# Nanobody mutations against DNA polymerase III subunit epsilon

The target is the epsilon subunit of bacterial DNA polymerase III, the enzyme's proofreading exonuclease. The site spans a stretch of β-strand and the neighbouring helices and loops.

Target sequence: MTFTAIDFETATAFHPCSVGIVTVENGIVIDEFVTLIQPPNNLYSPFTIQVHGIYPSDTARAKNFLQVFPEIQKRLQNRVIVAHNESFDRNVLAKSMAYYGLNYEDLNIASRWECTVKIYKAKGIKPTKLSDCCREMNVKLNHHEALSDARACAQLFLRQ

Starting binder, a 117-residue nanobody: QVQLAESGGGLVQPGGSLRLSCSASGGTSGFIRMGWYRQAPGKQRELVASIGIYGSRNTNYADSVKGRFTISRDNVEKRVYLEMNNLKPEDTAVYYCNAEYVSRNYWGQGTQVTVSS

In silico complex, binder last:
């Protein structure tokens, strides 16, 4: 299996404050990438902070999405993209790109998303939250940390 | 390639303080976990402290240093620090910076800390 797993944490609306990316080639993890991302005006919803524990002080000096995008692009370009509930991460990516004047279609990934929620639901696994799927498949998880979530997603896809 | 460089070691009296610094370069920009280990002569290398990318909310300390040592990191400058207070002779060791990347552990050259009267 050759694919890229991705997970975003969001600050407010669709604006990410963290991304984790795991690159898999022929069933082997060959690269991992994680960074904090400064959302526009470093603004957060109190709601999202409660979920992931990332604060405005953590991203006060971080690069914004546009500055991080070259690292995201080179890992996603022309690849199969795996996410847990892929519509969420696809929406974050596409809307963040549009916000900064970038063209989502240039990545050539629109028809290449795989959803581990859908995969595990088809296997009869319930509930299908990331933590539930990981418990069922004996996959280590430190949930709501972007790289840990991306790692878990990659393992769920490999073990399908 | 990942490179780690430690500084700040030295000779200090019991009860004294030191601040170790480690700079990281190469590889990707983000290490999810960095830390400090130490090795005294004739002993195995042991964890002193580790810290995740989210900082102080994700730290782990050896029992022998809790309340005396504080780990912190600066993600922008790619540095990790160890503030060592109330130092004891038992803290004498070579201190190594550590980072994990894709199932590999990377280590610095080490910096000597000597606590002696």
């Amino acid at each position: 299996m050759t694919f890229t797993a991705i997970d975003f944490e969001t600050a407010t609306a669709f604006h990410p404050c963290s991304v984790g990316i795991v690159t898999v080639e022929n069933g082997i993890v060959i690269d991992e990438f994680v960074t904090l991302i400064q959302p526009p005006n470093n603004l957060y919803s109190p709601f999202t902070i409660q979920v992931h524990g990332i604060y405005p002080s953590d991203t006060a000096r971080a690069k914004n999405f546009l500055q991080v995008f070259p690292e995201i692009q080179k890992r996603l370009q022309n690849r199969v993209i795996v996410a847990h509930n892929e519509s969420f991460d696809r929406n974050v990516l596409a809307k963040s790109m549009a916000y900064y004047g970038l063209n989502y279609e240039d990545l050539n990934i629109a028809s290449r998303w795989e959803c581990t929620v859908k995969i595990y639901k088809a296997k009869g696994i319930k509930p299908t939250k990331l933590s539930d799927c990981c418990r069922e498949m004996n996959v280590k998880l430190n949930h709501h940390e972007a790289l840990s979530d991306a790692r878990a997603c990659a393992q769920l896809f490999l073990r399908q | 390639q990942v490179q780690l460089a430690e500084s700040g070691g030295g000779l200090v009296q019991p009860g004294g303080s030191l601040r170790l610094s480690c700079s990281a370069s190469g590889g990707t920009s983000g290490f999810i976990r960095m830390g400090w280990y130490r090795q005294a002569p004739g002993k195995q290398r042991e964890l002193v402290a580790s810290i995740g990318i989210y900082g102080s909310r994700n730290t782990n300390y050896a029992d022998s240093v809790k309340g005396r040592f504080t780990i912190s990191r600066d993600n922008v400058e790619k540095r990790v620090y160890l503030e060592m207070n109330n130092l004891k002779p038992e803290d004498t060791a070579v201190y190594y910076c550590n980072a994990e990347y894709v199932s590999r552990n990377y280590w610095g050259q080490g910096t000597q800390v000597t606590v002696s009267s």

Residues are numbered sequentially along each chain, without an antibody numbering scheme. All structures and binding effects here are computational predictions, not laboratory measurements. Each round mutates the working design, the best one so far.

## 1. Y101→E + V102→P

With Y101→E + V102→P in CDR3, predicted binding is much weaker. Originally, binder Y101 hydrogen-bonds to target D31, and the backbone of binder V102 bonds to target E32. The variant has no reliable placement. Glutamate may be repelled by these acidic residues, and proline lacks a backbone NH, but the two effects cannot be separated.

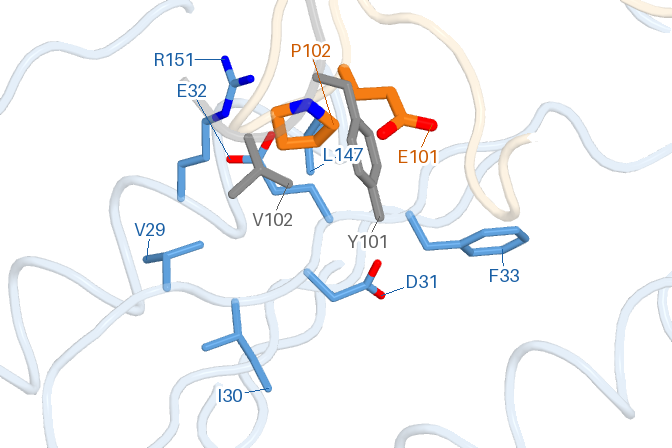
Y101→E + V102→P overlaid on the earlier pose near target D31 and E32, with old side chains gray, new ones orange and target residues blue. The close-ups each come from a single predicted structure, whose polar contacts are dashed; the text counts only contacts that most of the models share.

## 2. Y101→N

Y101→N alone is far inferior by the score, and the model cannot settle on a pose. Asparagine can form hydrogen bonds, but it probably lacks the reach and surface that tyrosine offers to target D31.

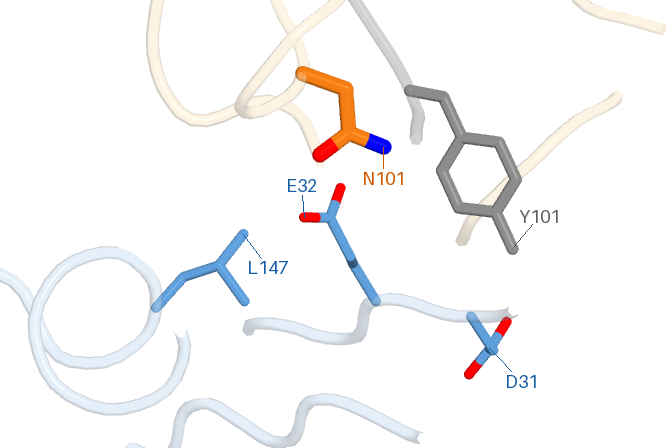
Y101→N with target D31, E32 and L147.

## 3. M34→N + V102→A

The modelled interaction gets much weaker with M34→N + V102→A, leaving no dependable pose. Binder M34, in CDR1, has no consistent target contact, so any harm there may involve the nanobody's own fold. Alanine could in principle retain the backbone bond to target E32, but neither mutation is isolated.

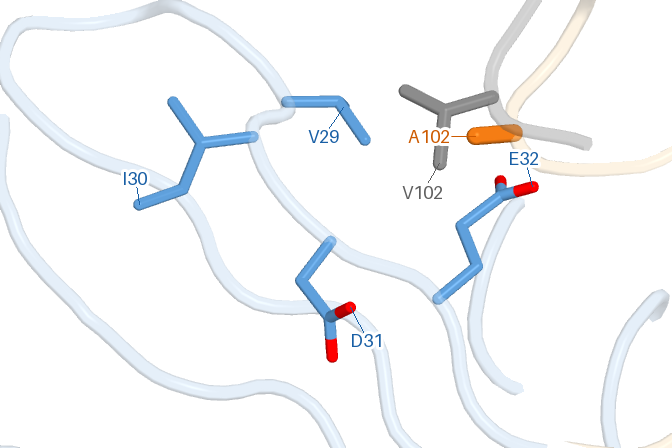
V102→A beside target V29 to E32.

## 4. Y54→R

Y54→R in CDR2 makes predicted binding weaker. The tyrosine rests against target L36, I54 and E145 and hydrogen-bonds to the backbone of A146. The arginine variant is not placed with confidence, perhaps because a flexible, charged side chain suits this partly hydrophobic patch poorly.

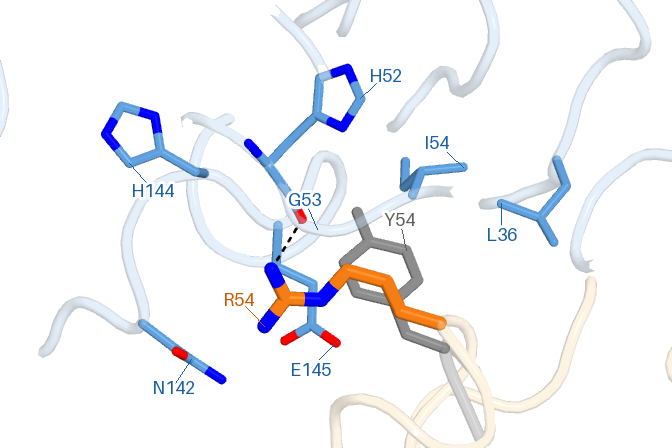
Y54→R among target L36, I54 and E145.

## 5. F31→I + S103→F

F31→I + S103→F is far inferior by the score. Beforehand, binder F31 in CDR1 only grazes target V34, and S103 in CDR3 has no persistent partner. These sparse contacts do not explain why the variant lacks a credible pose.

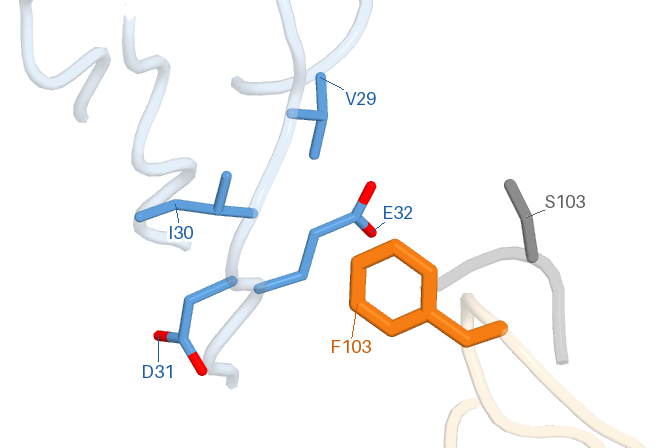
S103→F near target V29 to E32.

## 6. S29→R

After S29→R in CDR1, predicted binding is much weaker and the binder's position is uncertain. The serine lightly brushes target F33, V34 and T35. Arginine may be too bulky here, or be repelled by nearby target K74 and R75.

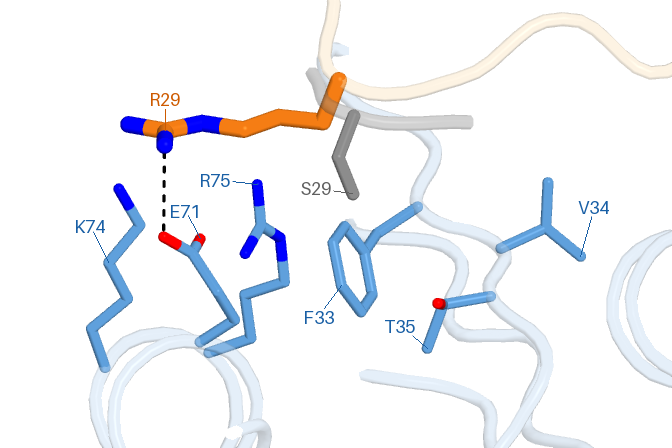
S29→R with target F33, V34, T35, K74 and R75.

## 7. G30→D + Y54→F

The modelled interaction gets weaker with G30→D + Y54→F, and no clear pose emerges. Aspartate adds charge where CDR1 glycine skims the hydrophobic target V34, while phenylalanine removes the hydroxyl near target A146. Either could contribute, and the working design is still the starting sequence.

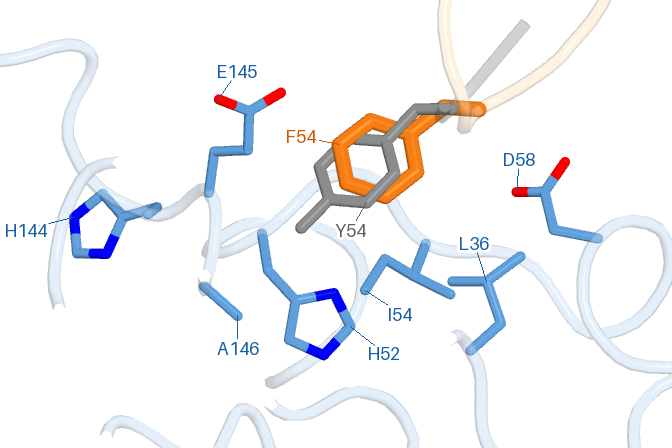
Y54→F near target L36, I54, E145 and A146.

## 8. R33→P

With R33→P in CDR1, predicted binding is stronger. The arginine has no regular target contact, whereas proline lies against target L147, taking over from binder I32. Binder F31 now settles onto target V34, T35 and L36, although the salt bridge from framework D74 to target R61 disappears.

Proline plausibly stiffens the loop while offering the leucine a nonpolar surface. This variant becomes the working design.

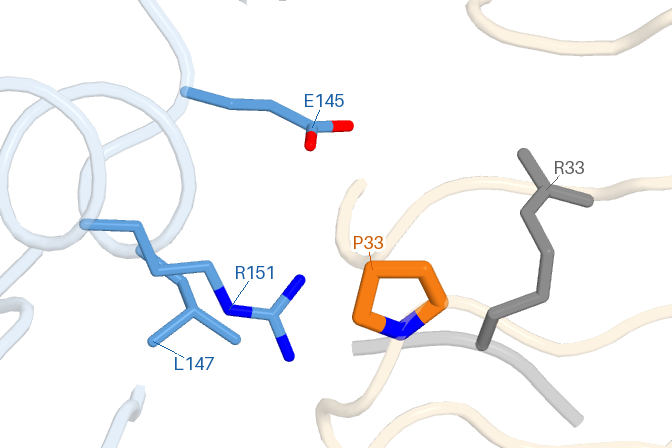
R33→P with target E145, L147 and R151.

## 9. N58→T

N58→T in CDR2 leaves predicted binding essentially unchanged. The hydrogen bond from asparagine to target E145 gives way to a faint contact, suggesting that this bond contributes little. The mutation is not retained.

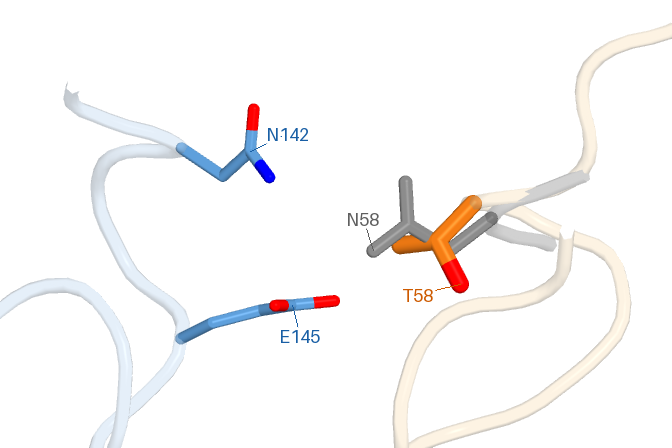
N58→T beside target N142 and E145.

## 10. F31→I + V102→A

F31→I + V102→A makes the modelled interaction much stronger. Where phenylalanine lies across target V34 to L36, binder I31 keeps the T35 contact and forms a backbone-to-backbone hydrogen bond with V34. Binder V102 touches target V29 through E32; alanine retains the V29 contact and the backbone bond to E32. Binder S29 gains a hydrogen bond to target E71.

Smaller side chains may let both loops sit closer to the strand, though the credit cannot be divided. Each mutation appeared in a weaker variant in round 3 or 5, with a different partner and without P33, so context evidently matters. Both now join the working design.

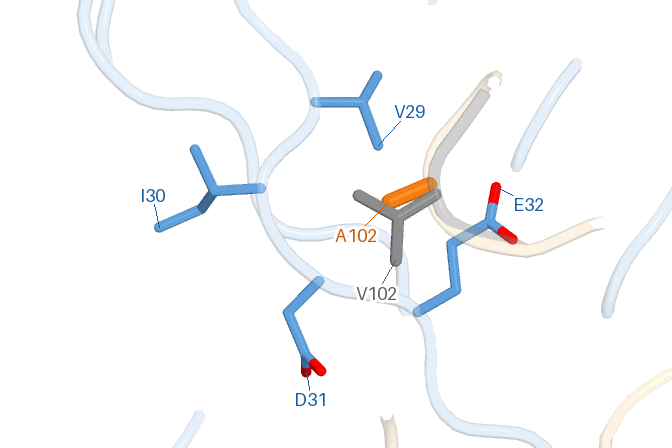
V102→A alongside target V29 to E32.

## 11. G30→A + R57→L

G30→A + R57→L is inferior by the score. Alanine in CDR1 makes firmer contact than glycine, meeting target F33 and T35. In CDR2, leucine touches target G53 but gives up arginine's contact with target Y55 and its salt bridge to D58.

Binder T28 trades its bond to the target E32 backbone for bonds to D31 and R75, and binder S29 moves from target E71 to F33. Binder E100 also stops nestling against target R151. The lost salt bridge or the rearranged CDR1 could each be responsible.

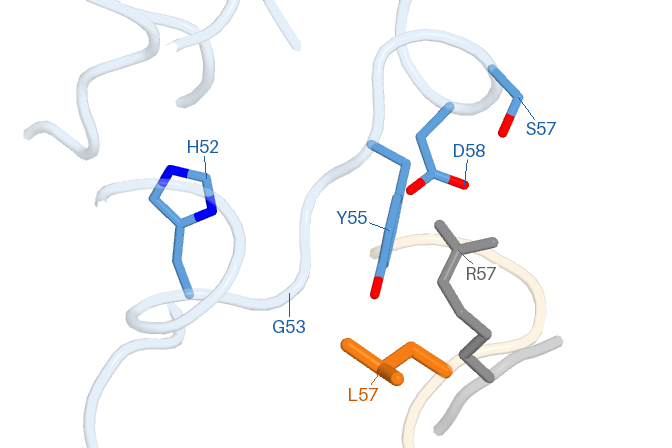
R57→L with target G53, Y55 and D58.

## 12. T28→S + I53→L

Predicted binding holds about level with T28→S + I53→L, which is not carried forward. Serine preserves the CDR1 hydrogen bond to the target E32 backbone. Leucine in CDR2 keeps target V34 but loses E145, and binder Y54 stops leaning on target S18. A retained hydroxyl and a similar aliphatic side chain appear sufficient.

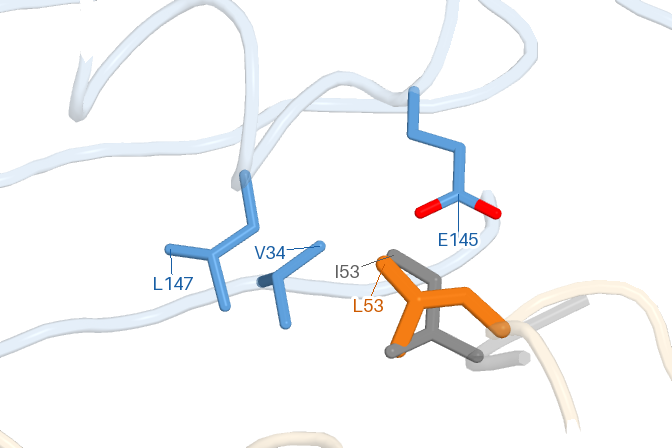
I53→L with target V34, E145 and L147.

## 13. S103→T

S103→T is comparable by the score. Serine only brushes target V29 and E32, while threonine rests against V29. The added methyl group brings no evident benefit, so serine stays.

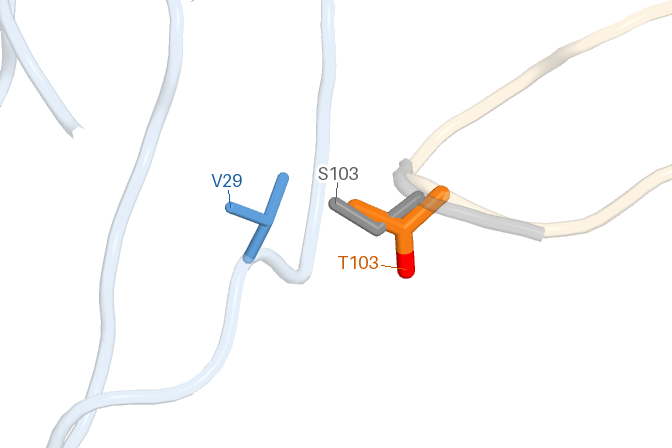
S103→T next to target V29.

## 14. S103→Y

With S103→Y, the modelled interaction stays about the same. The ring reaches target V29 and R151, but binder E100 loses its close fit against R151. One contact may simply replace another, and the working design is unchanged.

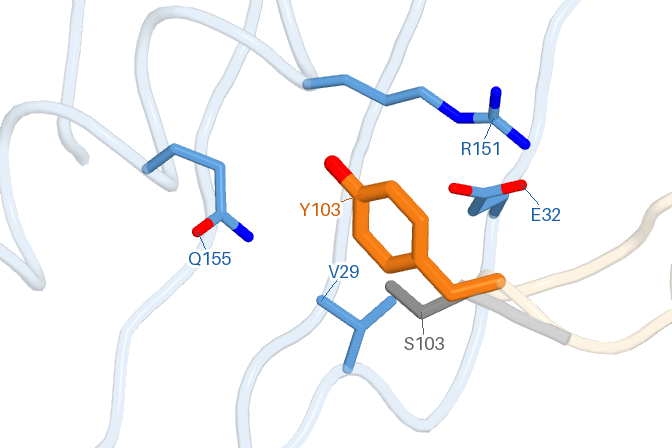
S103→Y with target V29, E32 and R151.

## 15. Y54→F + S103→P

Predicted binding is much weaker with Y54→F + S103→P. Phenylalanine still meets target S18, L36 and I54, but loses E145 and the hydrogen bonds to S18 and A146. Proline makes only glancing contact with target V29 and I30.

Despite a few new contacts elsewhere, binder T28, P33 and E100 lose contacts with target E32, L147 and R151, respectively. Proline may distort CDR3 and shift the interface, but its effect is not isolated.

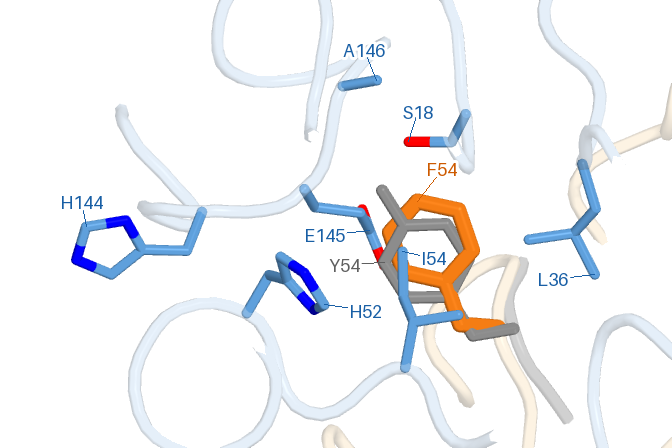
Y54→F among target S18, L36, I54, E145 and A146.

## 16. I53→N + S103→M

I53→N + S103→M is far inferior by the score. Asparagine keeps target E145 but loses V34, while methionine reaches target V29. Binder N58 gains contact with target E145, and binder S29 loses its bond to E71. Since threonine and tyrosine are tolerated at 103, the loss of hydrophobic contact at 53 is the likelier cause, though unproven.

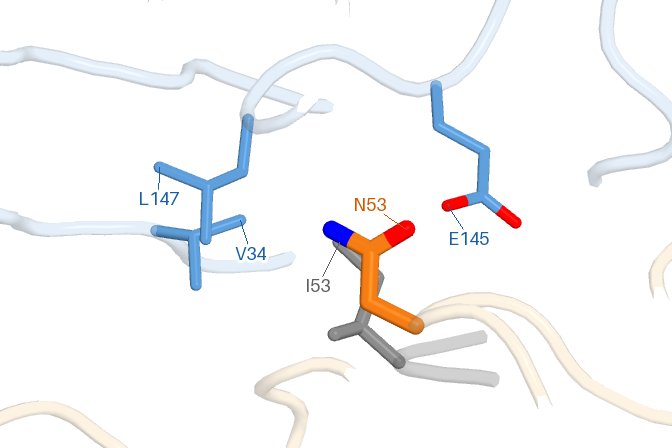
I53→N with target V34, E145 and L147.

## 17. Y54→L

Y54→L produces little change in predicted binding and is not adopted. Leucine touches target L36 and D58, giving up both tyrosine hydrogen bonds. Binder T28 gains a bond to target R75, while binder I31 loses target T35. The tyrosine's bonds therefore seem dispensable in this working design.

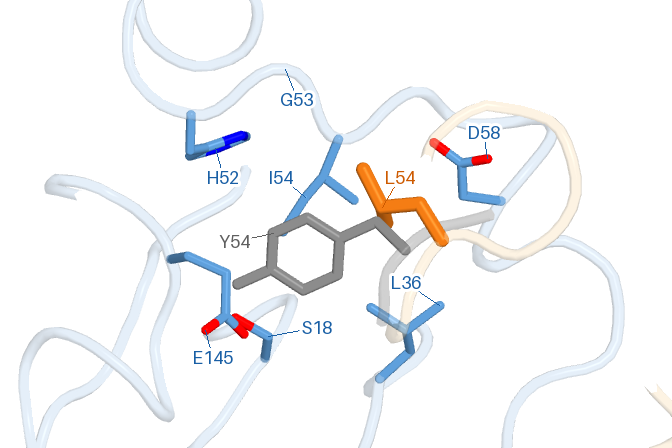
Y54→L with target S18, L36, I54 and D58.

## 18. Y54→H

Y54→H also ties with the working design by the score. Of tyrosine's partners, histidine retains only target I54. This suggests that the missing hydroxyl alone does not account for round 15, although the contacts do not explain why so much loss is tolerated.

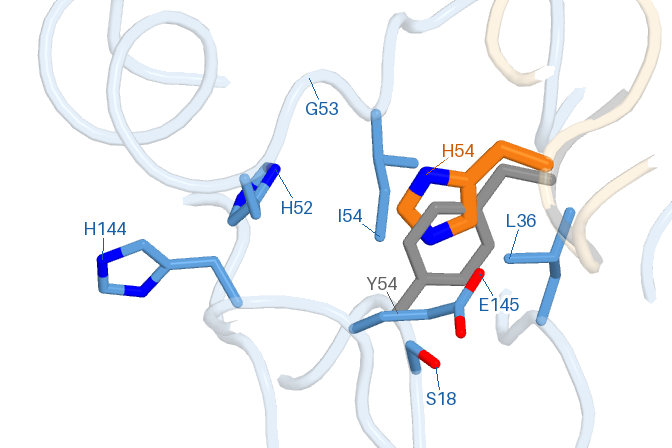
Y54→H near target S18, L36, I54 and E145.

## The resulting design and the target's preferences

The best design carries F31→I + R33→P + V102→A. Its predicted binding is much stronger than that of the starting nanobody, with moderate confidence in the modelled interface.

Final sequence: QVQLAESGGGLVQPGGSLRLSCSASGGTSGIIPMGWYRQAPGKQRELVASIGIYGSRNTNYADSVKGRFTISRDNVEKRVYLEMNNLKPEDTAVYYCNAEYASRNYWGQGTQVTVSS

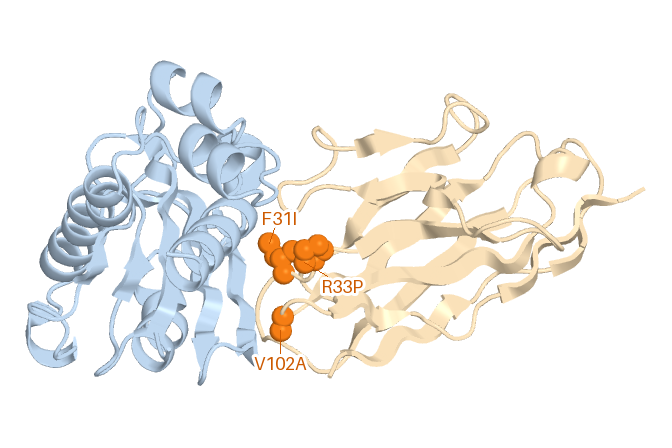
The final complex, with the target pale blue, the binder pale orange and the side chains that differ from the start as orange spheres.

The predictions favor a binder that grips the target's V29 to T35 stretch with both CDR1 and CDR3. Binder I31 and A102, beneficial as a pair, combine smaller nonpolar side chains with backbone bonds to target V34 and E32. Proline at binder 33 covers target L147, and tyrosine at 101 engages target D31. Small hydroxyl residues suit binder 28 and 29, which bond to target E32 and E71, while binder E100 forms a salt bridge with target R151.

In CDR2, the models favor isoleucine or leucine at 53 against target V34, and the best design keeps R57 paired with target D58. Binder 54 accepts tyrosine, leucine or histidine, 58 accepts threonine, and 103 accepts threonine or tyrosine without gain.

The clearest changes to avoid, each tested alone on the starting design, are asparagine at binder 101 and arginine at 29 or 54. Glutamate at 101, proline at 102 or 103, asparagine at 34 or 53, phenylalanine at 54 or 103, leucine at 57 and replacements for G30 also warrant caution, although their weaker predicted binding is seen only in combination with other mutations.